# Variants of a minibinder against a MarR family regulator

The target is a bacterial DNA-binding transcriptional regulator of the MarR family: MSEIEKIDEVIHGRLRLAIMAYLANAESGSFNELMDALGASKGNLSVQIRKLEDAGYIEVDKRIVARKTLTTCRLTKDGKAAFRTYLDNLTSMLGLPTPK

The starting design is a 93-residue minibinder: NKMLEKLLKLLRKWLKAKTDEEIRKLIEEAQKLMKEAEEEIKKEGEEMRRKLRMILNSVYIQYLAALLSLMGLGGEGDEQEEERERREREHHQ

Folding the sequences together gives this model.
């Protein structure tokens, strides 16, 4: 089939793409940091983080700090590789430069 | 910094856009803003350059994804997924 079948649909969702891009530039991001930076609702962000975790692209650490849950996300090795592949495929299909 | 605020605002608009018309407008906005941002980065100190480049990369990535979406190659987007989740919540309620 075409190059469309090469596009990683887990990453290609707009909010999921924004999460991957944020984490690629930062070592980690808390749930609240992602919600604030991306302007996302709590419910939608939670769903998209779960999808990325289920795909093995991020790891999620939940800890209790001062009687509150702190949720921290970071890209896994697989997530970093999948994101790089996604960007290469995207730019190749469009004939445009890869971000750097 | 005004450029950083503009870039973040554009990124957030992208995440809320629902129609092809909205996406087409955002593509035009992004083209202009990214060009302006490249010029503004040259005028900034090292720390602000790093921040601007980070967000500029995020905007560029969304811009590429939006171009693909308009070609009809994006499949179901976040929009269809959000709509399904809304219907499921309404049914549960």
């Amino acid at each position: 089939m075409s190059e469309i079948e090469k596009i990683d649909e887990v990453i290609h969702g707009r909010l999921r793409l924004a999460i991957m891009a944020y984490l690629a530039n930062a070592e980690s991001g808390s749930f609240n940091e992602l919600m604030d930076a991306l302007g996302a609702s709590k419910g939608n962000l939670s769903v998209q983080i779960r999808k990325l975790e289920d795909a093995g692209y991020i790891e999620v650490d939940k800890r209790i700090v001062a009687r509150k849950t702190l949720t921290t996300c970071r890209l896994t090795k697989d997530g970093k590789a999948a994101f790089r592949t996604y960007l290469d495929n995207l730019t190749s299909m469009l004939g445009l430069p890869t971000p750097k | 910094n005004k450029m950083l605020e503009k870039l973040l605002k554009l990124l957030r608009k992208w995440l809320k856009a629902k129609t092809d018309e909205e996406i087409r407008k955002l593509i035009e906005e992004a083209q202009k803003l990214m060009k302006e941002a490249e010029e503004e980065i040259k005028k900034e100190g090292e720390e602000m350059r790093r921040k601007l480049r980070m967000i500029l990369n995020s905007v560029y990535i969304q811009y590429l994804a939006a171009l693909l979406s308009l070609m009809g190659l994006g499949g179901e987007g976040d929009e269809q997924e959000e709509e399904r989740e809304r219907r499921e919540r309404e049914h549960h309620q």

At the site, binder helix 1 lies against target Arg14, Leu15, Ala18 and Leu38. Helix 3 covers a hydrophobic surface that includes target Leu17, Leu87, Leu90, Met93 and Leu94. A binder loop then leads into the acidic helix 4, which faces target Arg16, Asn44 and Lys51. All structures and binding outcomes here are computed rather than measured.

## Round 1: Leu68Arg + Asp78Asn

Following Leu68Arg + Asp78Asn, the complex is predicted to be far less stable than with the starting design. Binder Leu68, on helix 3, originally sits among target Ile7, His12, Leu90 and Met93, while binder Asp78, on helix 4, forms a salt bridge with target Arg16. The variant cannot be placed reliably. Burying a charge and removing a salt bridge could both be costly, and the pair does not separate them.

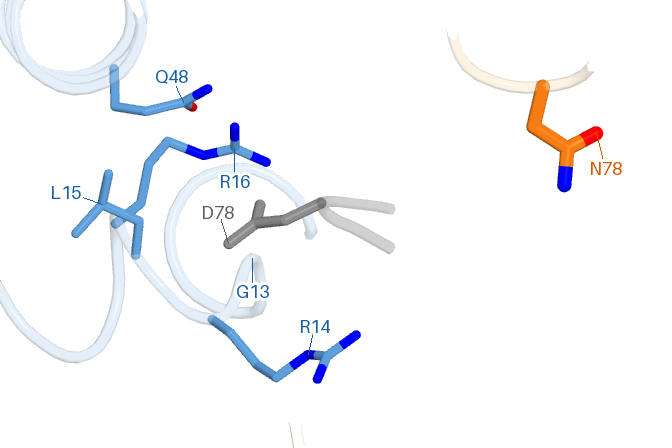
Asp78Asn, with the variant laid onto the earlier pose, showing the old side chain in gray, the new in orange and target residues, including Arg14 and Arg16, in blue. Here and below, any dashes link polar atoms that lie close in one sampled model; the discussion ignores those that don't recur across predictions.

## Round 2: Trp14Met

For the Trp14Met variant, predicted affinity improves greatly, making it the best design so far. The backbone of binder Trp14, on helix 1, hydrogen-bonds to target Arg14, which the methionine only grazes. Binder Leu15 takes up a backbone bond to that arginine, and binder Leu8 and Arg12 settle against target Ala37 and Leu38, although a few other contacts go. The smaller, flexible side chain may let helix 1 seat better.

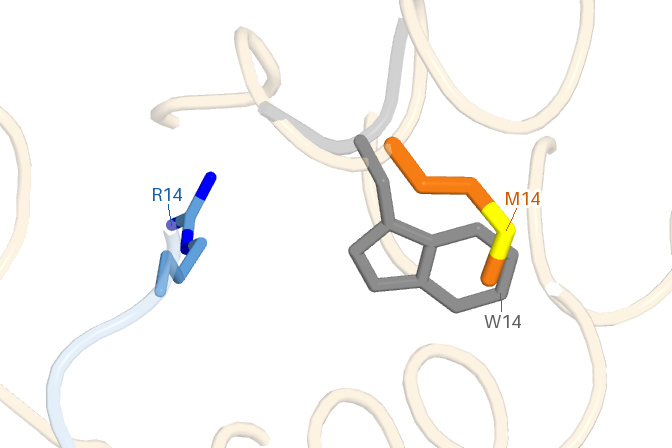
Trp14Met beside target Arg14.

## Round 3: Asn57Met + Ala66Met

The Asn57Met + Ala66Met pair underperforms the best design so far in the predictions. On helix 3, binder position 57 trades a hydrogen bond to target Asn25 for packing against target Pro99. Binder Ala66 has no lasting target contact, and its replacement merely brushes target Arg14. The added hydrophobic surface apparently fails to repay the lost hydrogen bonds, which include backbone bonds from binder Leu15 and Leu73.

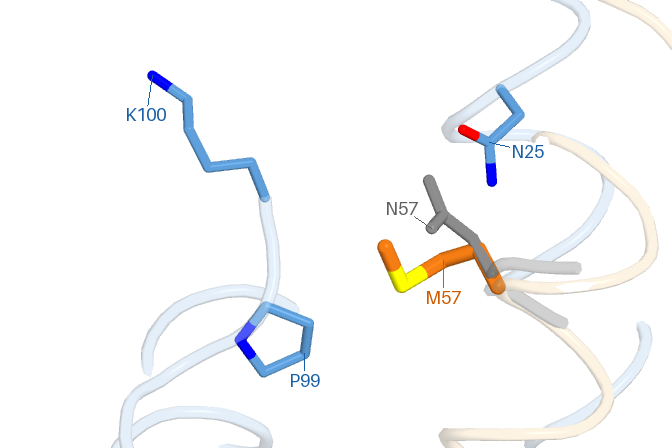
Asn57Met with target Asn25, Pro99 and Lys100.

## Round 4: Leu15Asp + Met54Ile

The Leu15Asp + Met54Ile variant's affinity is expected to sink far below that of the best design so far. Binder Leu15 nestles against target Arg14, Ala18 and Leu38, and binder Met54, on helix 3, rests on target Asn25 and Ala26. No dependable arrangement emerges for the variant. A carboxylate in the leucine's largely nonpolar niche is a plausible cause, since burying it means stripping away its water.

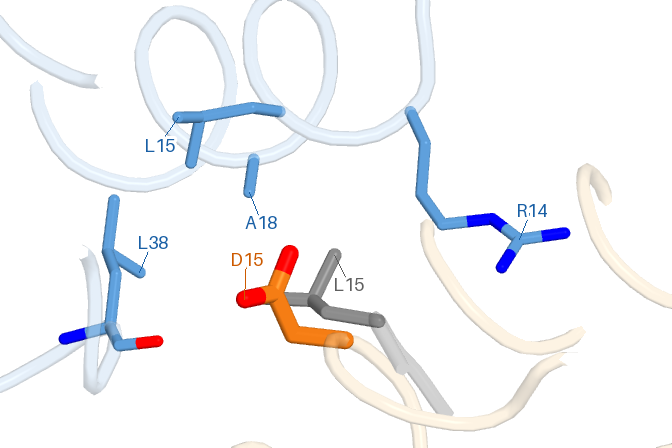
Leu15Asp with target Arg14, Leu15, Ala18 and Leu38.

## Round 5: Asp78Thr

The Asp78Thr variant loses predicted affinity. In the best design so far, binder Asp78 touches and hydrogen-bonds to target Asn44, whereas threonine finds no consistent partner. Its branched side chain may hold the hydroxyl poorly for that bond.

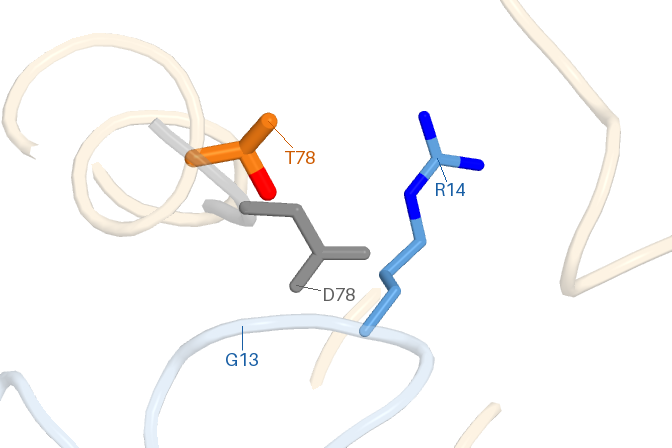
Asp78Thr, with the old binder laid onto the new pose, alongside target Gly13 and Arg14.

## Round 6: Met54Ile + Gly77Thr

Following Met54Ile + Gly77Thr, the modelled complex is more stable, and both mutations are carried forward. Binder Ile54 keeps the contacts with target Asn25 and Ala26 and adds target Tyr22, which binder Ile55 now also reaches. In the binder loop, Thr77 lightly meets target Arg14, where glycine had no regular contact. Better packing around the aromatic ring may contribute, but neither mutation is tested alone. Since isoleucine is tolerated here, Leu15Asp looks the likelier culprit in round 4.

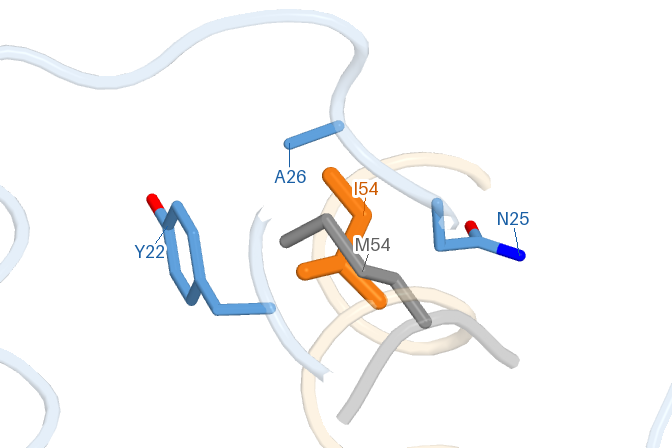
Met54Ile with target Tyr22, Asn25 and Ala26.

## Round 7: Ser58Thr + Ala65Asn

Ser58Thr + Ala65Asn is predicted to outperform the best design so far and takes its place. On helix 3, binder Ser58 only skims target Ala21 and Tyr22, while threonine fits against target Ala18 and Ala21, a shallow surface suited to an extra methyl group. Binder position 65 makes only glancing contacts before and after. Binder Gln62 also gains a hydrogen bond to the backbone of target Arg14. The credit belongs to the pair.

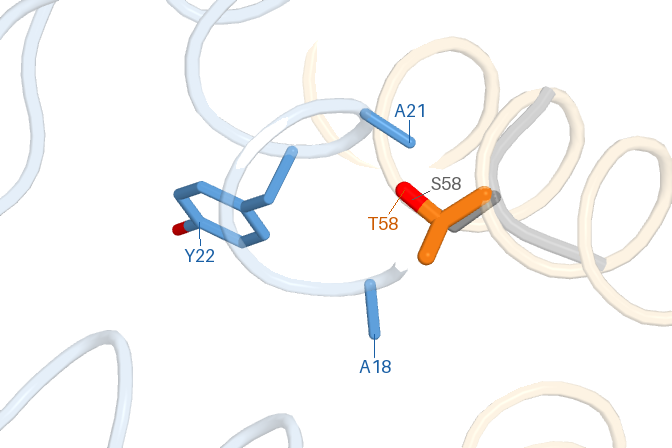
Ser58Thr with target Ala18, Ala21 and Tyr22.

## Round 8: Ile54Met + Thr77Glu

The Ile54Met + Thr77Glu variant's computed affinity falls far below that of the best design so far. Binder Met54 touches the same target residues as isoleucine, and binder Glu77 replaces packing against target Arg14 with a salt bridge. Meanwhile, binder Thr58 leaves target Ala18, and binder Gly75 loses its backbone bond to target Arg14. These shifts do not clearly explain so large a drop, but they show that a new salt bridge guarantees no gain.

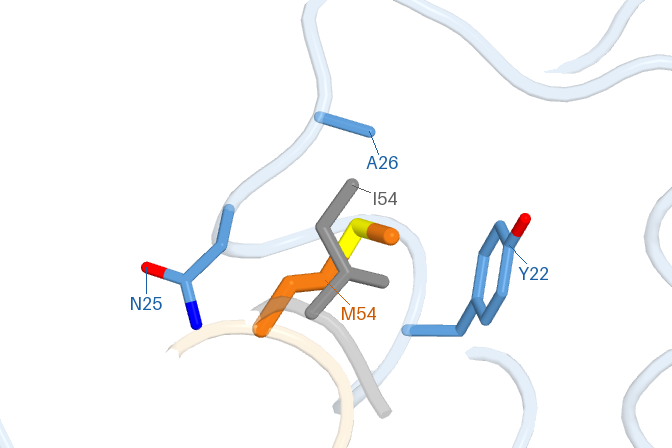
Ile54Met with target Tyr22, Asn25 and Ala26.

## Round 9: Met14Glu + Glu76Trp

The Met14Glu + Glu76Trp variant is predicted to lose affinity. Both binder positions keep their backbone bonds to target Arg14, and Trp76, in the binder loop, adds one to target His12. Neighbouring binder Gly75, however, loses its bonds to both. A disturbed loop or a less favorable helix 1 could be responsible.

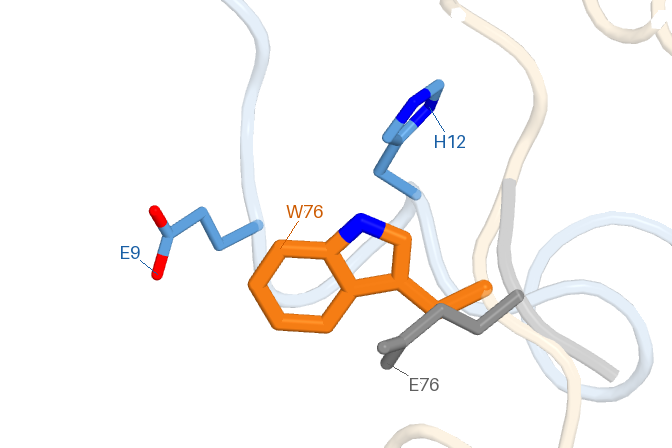
Glu76Trp with target Glu9 and His12.

## Round 10: Gly75Pro + Asp78Ala

Following Gly75Pro + Asp78Ala, the predicted complex is less stable. Binder Pro75 lies against target His12, Gly13 and Arg14 but lacks glycine's backbone bonds, as might be expected of a rigid residue with no amide hydrogen. Binder Ala78 gives up the hydrogen bond to target Asn44. Either loss could matter.

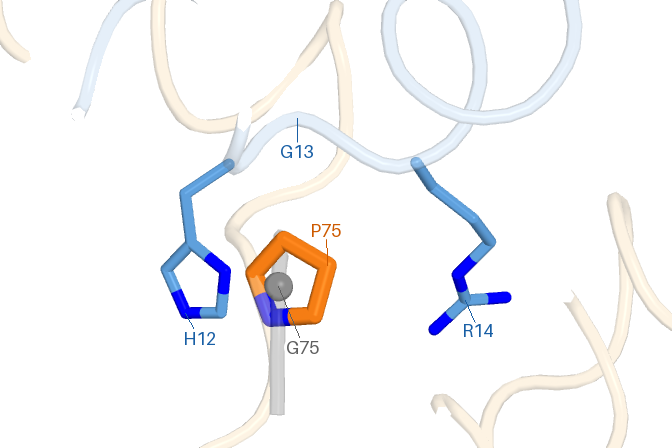
Gly75Pro with target His12, Gly13 and Arg14.

## Round 11: Leu33Ile + Gln62Met

For the Leu33Ile + Gln62Met variant, predicted affinity holds roughly steady, and the pair is not kept. Binder position 33, on helix 2, stays out of the interface. On helix 3, binder Met62 exchanges a hydrogen bond to the backbone of target Arg14 for packing against target Arg14, Leu17 and Ala18, seemingly an even trade.

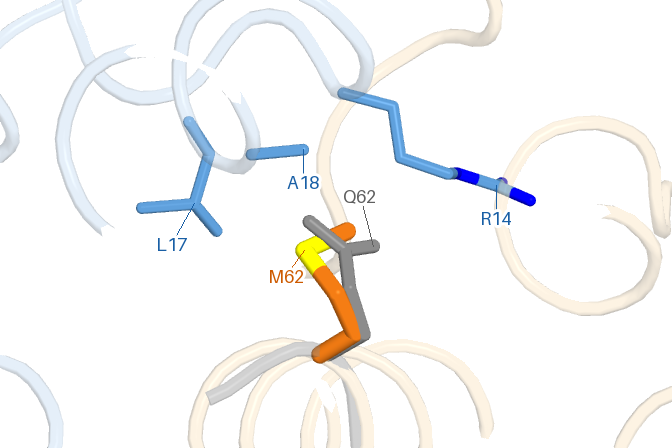
Gln62Met with target Arg14, Leu17 and Ala18.

## Round 12: Gly75Thr

Gly75Thr about matches the best design so far in the predictions, so glycine stays. Binder Thr75 contacts target His12, Gly13 and Arg14, as proline did, but also bonds to the arginine through both backbone and side chain. That may offset the lost backbone bond to target His12, so this position appears to have room for a side chain.

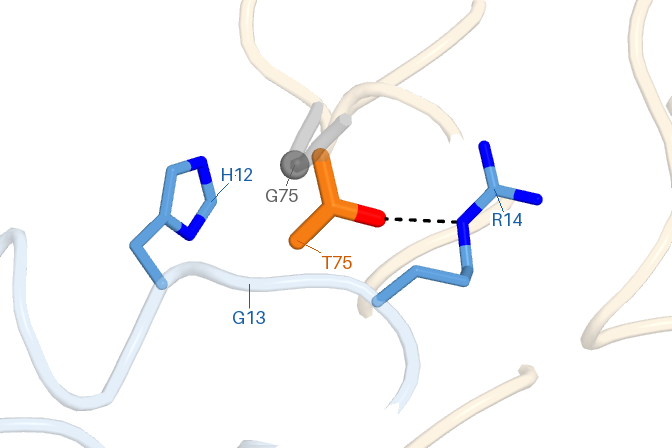
Gly75Thr with target His12, Gly13 and Arg14.

## Round 13: Asp78Ser + Glu85Asp

The Asp78Ser + Glu85Asp variant's affinity is expected to stay about level, and neither mutation is retained. On helix 4, the shorter binder Asp85 loses glutamate's salt bridge to target Lys51. Binder Ser78 preserves the hydrogen bond to target Asn44 that threonine and alanine lacked, suggesting that this bond matters more than the charge.

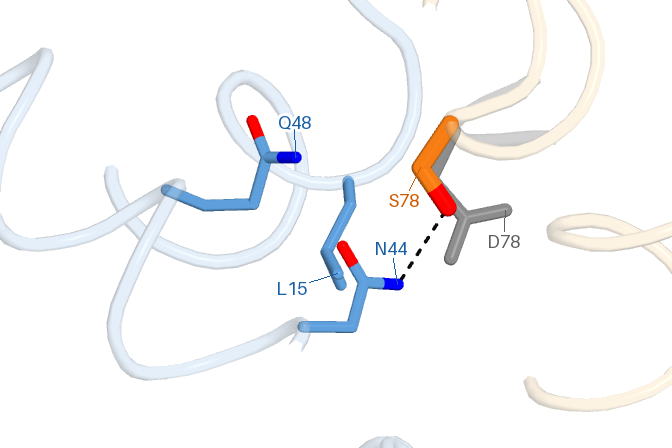
Asp78Ser with target Leu15, Asn44 and Gln48.

## Round 14: Leu64Met

The Leu64Met variant keeps about the same predicted affinity and is set aside. Binder Leu64, on helix 3, already covers target Leu90 and Leu94, and methionine extends to target Thr91, Leu96 and Pro99 as well. The cost of ordering a more flexible side chain may cancel the wider contact.

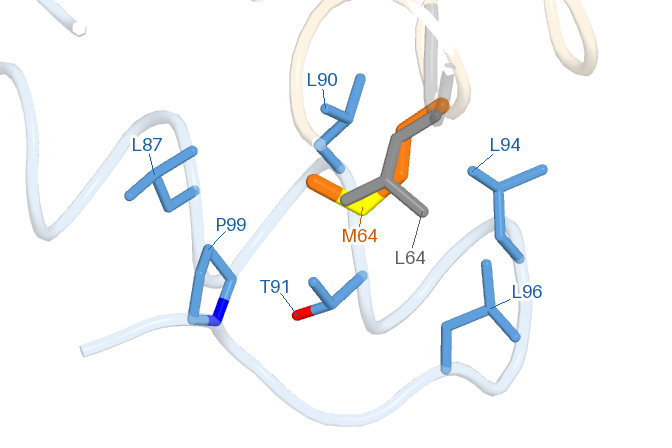
Leu64Met with target Leu87, Leu90, Thr91, Leu94, Leu96 and Pro99.

## Round 15: Gly45Pro + Leu67Lys

Following Gly45Pro + Leu67Lys, the modelled complex is about equally stable, and the best design so far stands. Binder position 45 lies in a loop and engages the target in neither form. On helix 3, binder Lys67 retains little of leucine's contact with target Leu94, which suggests an edge position where a charge can reach water.

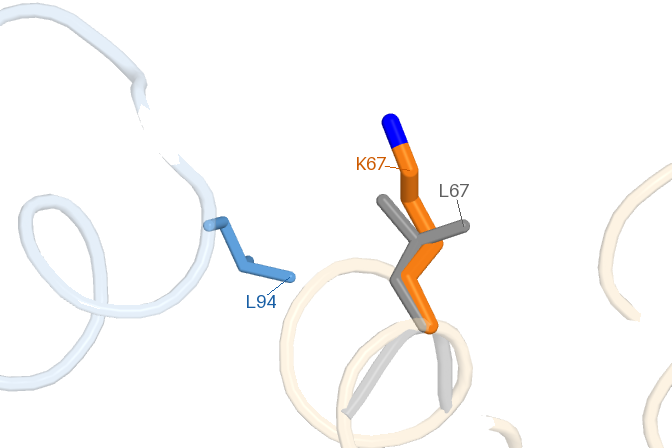
Leu67Lys beside target Leu94.

## Round 16: Thr58Tyr + Glu76Leu

For the Thr58Tyr + Glu76Leu variant, predicted affinity declines sharply. Beforehand, binder Thr58 fits against target Ala18 and Ala21, and binder Glu76 bonds backbone to backbone with target Arg14. The variant's placement is too uncertain to assign contacts. Tyrosine may be too bulky between the helices, though the loop mutation could contribute.

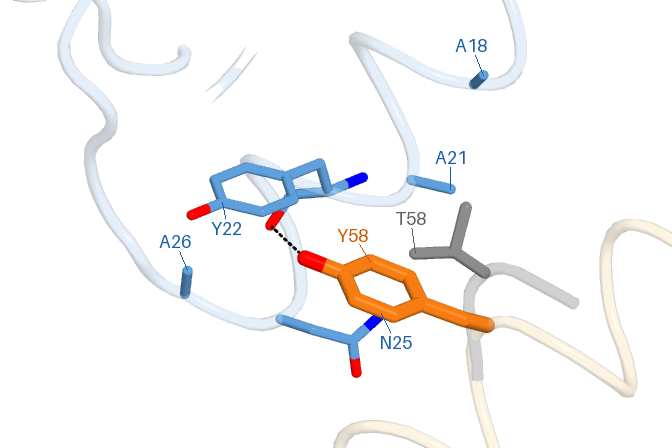
Thr58Tyr with target Ala18, Ala21, Tyr22, Asn25 and Ala26.

## Round 17: Arg50Ser

Arg50Ser is predicted to roughly match the best design so far and is not adopted. Binder Arg50, on helix 3, only just reaches target Ala26, so shortening it probably removes little.

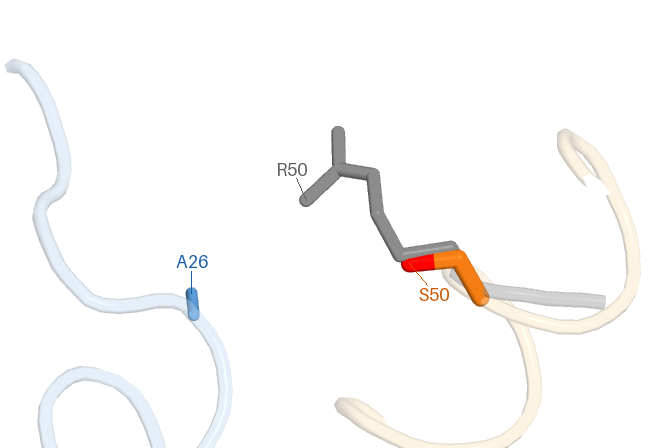
Arg50Ser with target Ala26.

## The final design and what the target wants

The best design overall comes from round 7 and carries Trp14Met + Met54Ile + Ser58Thr + Ala65Asn + Gly77Thr. It is predicted to bind far better than the start, with a confidently modelled interface.

Its sequence is: NKMLEKLLKLLRKMLKAKTDEEIRKLIEEAQKLMKEAEEEIKKEGEEMRRKLRIILNTVYIQYLNALLSLMGLGGETDEQEEERERREREHHQ

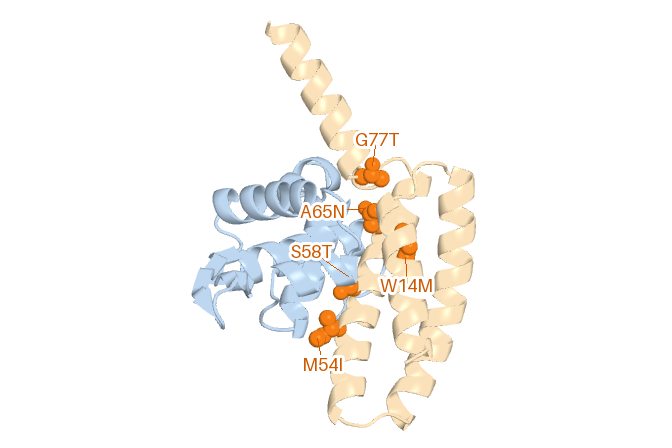
The whole final complex, with the target pale blue, the binder pale orange and the side chains that differ from the start as orange spheres.

The predictions favor nonpolar anchors on two binder helices. On helix 1, these are served by leucine at 15, against target Ala18 and Leu38, with methionine preferred to tryptophan at 14. On helix 3, binder Ile61, Leu68 and either leucine or methionine at 64 cover the target's leucine-rich surface. Compact binder Ile54 and Thr58 suit target Tyr22, Ala18 and Ala21, although their gains come jointly with binder Thr77 and Asn65, respectively.

Around these anchors, the predictions favor preserving hydrogen bonds: from binder Asn57 to target Asn25, from the backbone of binder loop 73–76 to target His12 and Arg14, and from aspartate or serine at binder position 78 to target Asn44. Binder Glu81 pairs with target Arg16 and Lys51 but is never varied.

The predictions argue against threonine at binder position 78. On the less direct evidence of paired mutations, they also argue against charge at 15, 68 or 77, a large ring at 58, and proline or bulky hydrophobic residues that may disturb the loop's backbone bonds.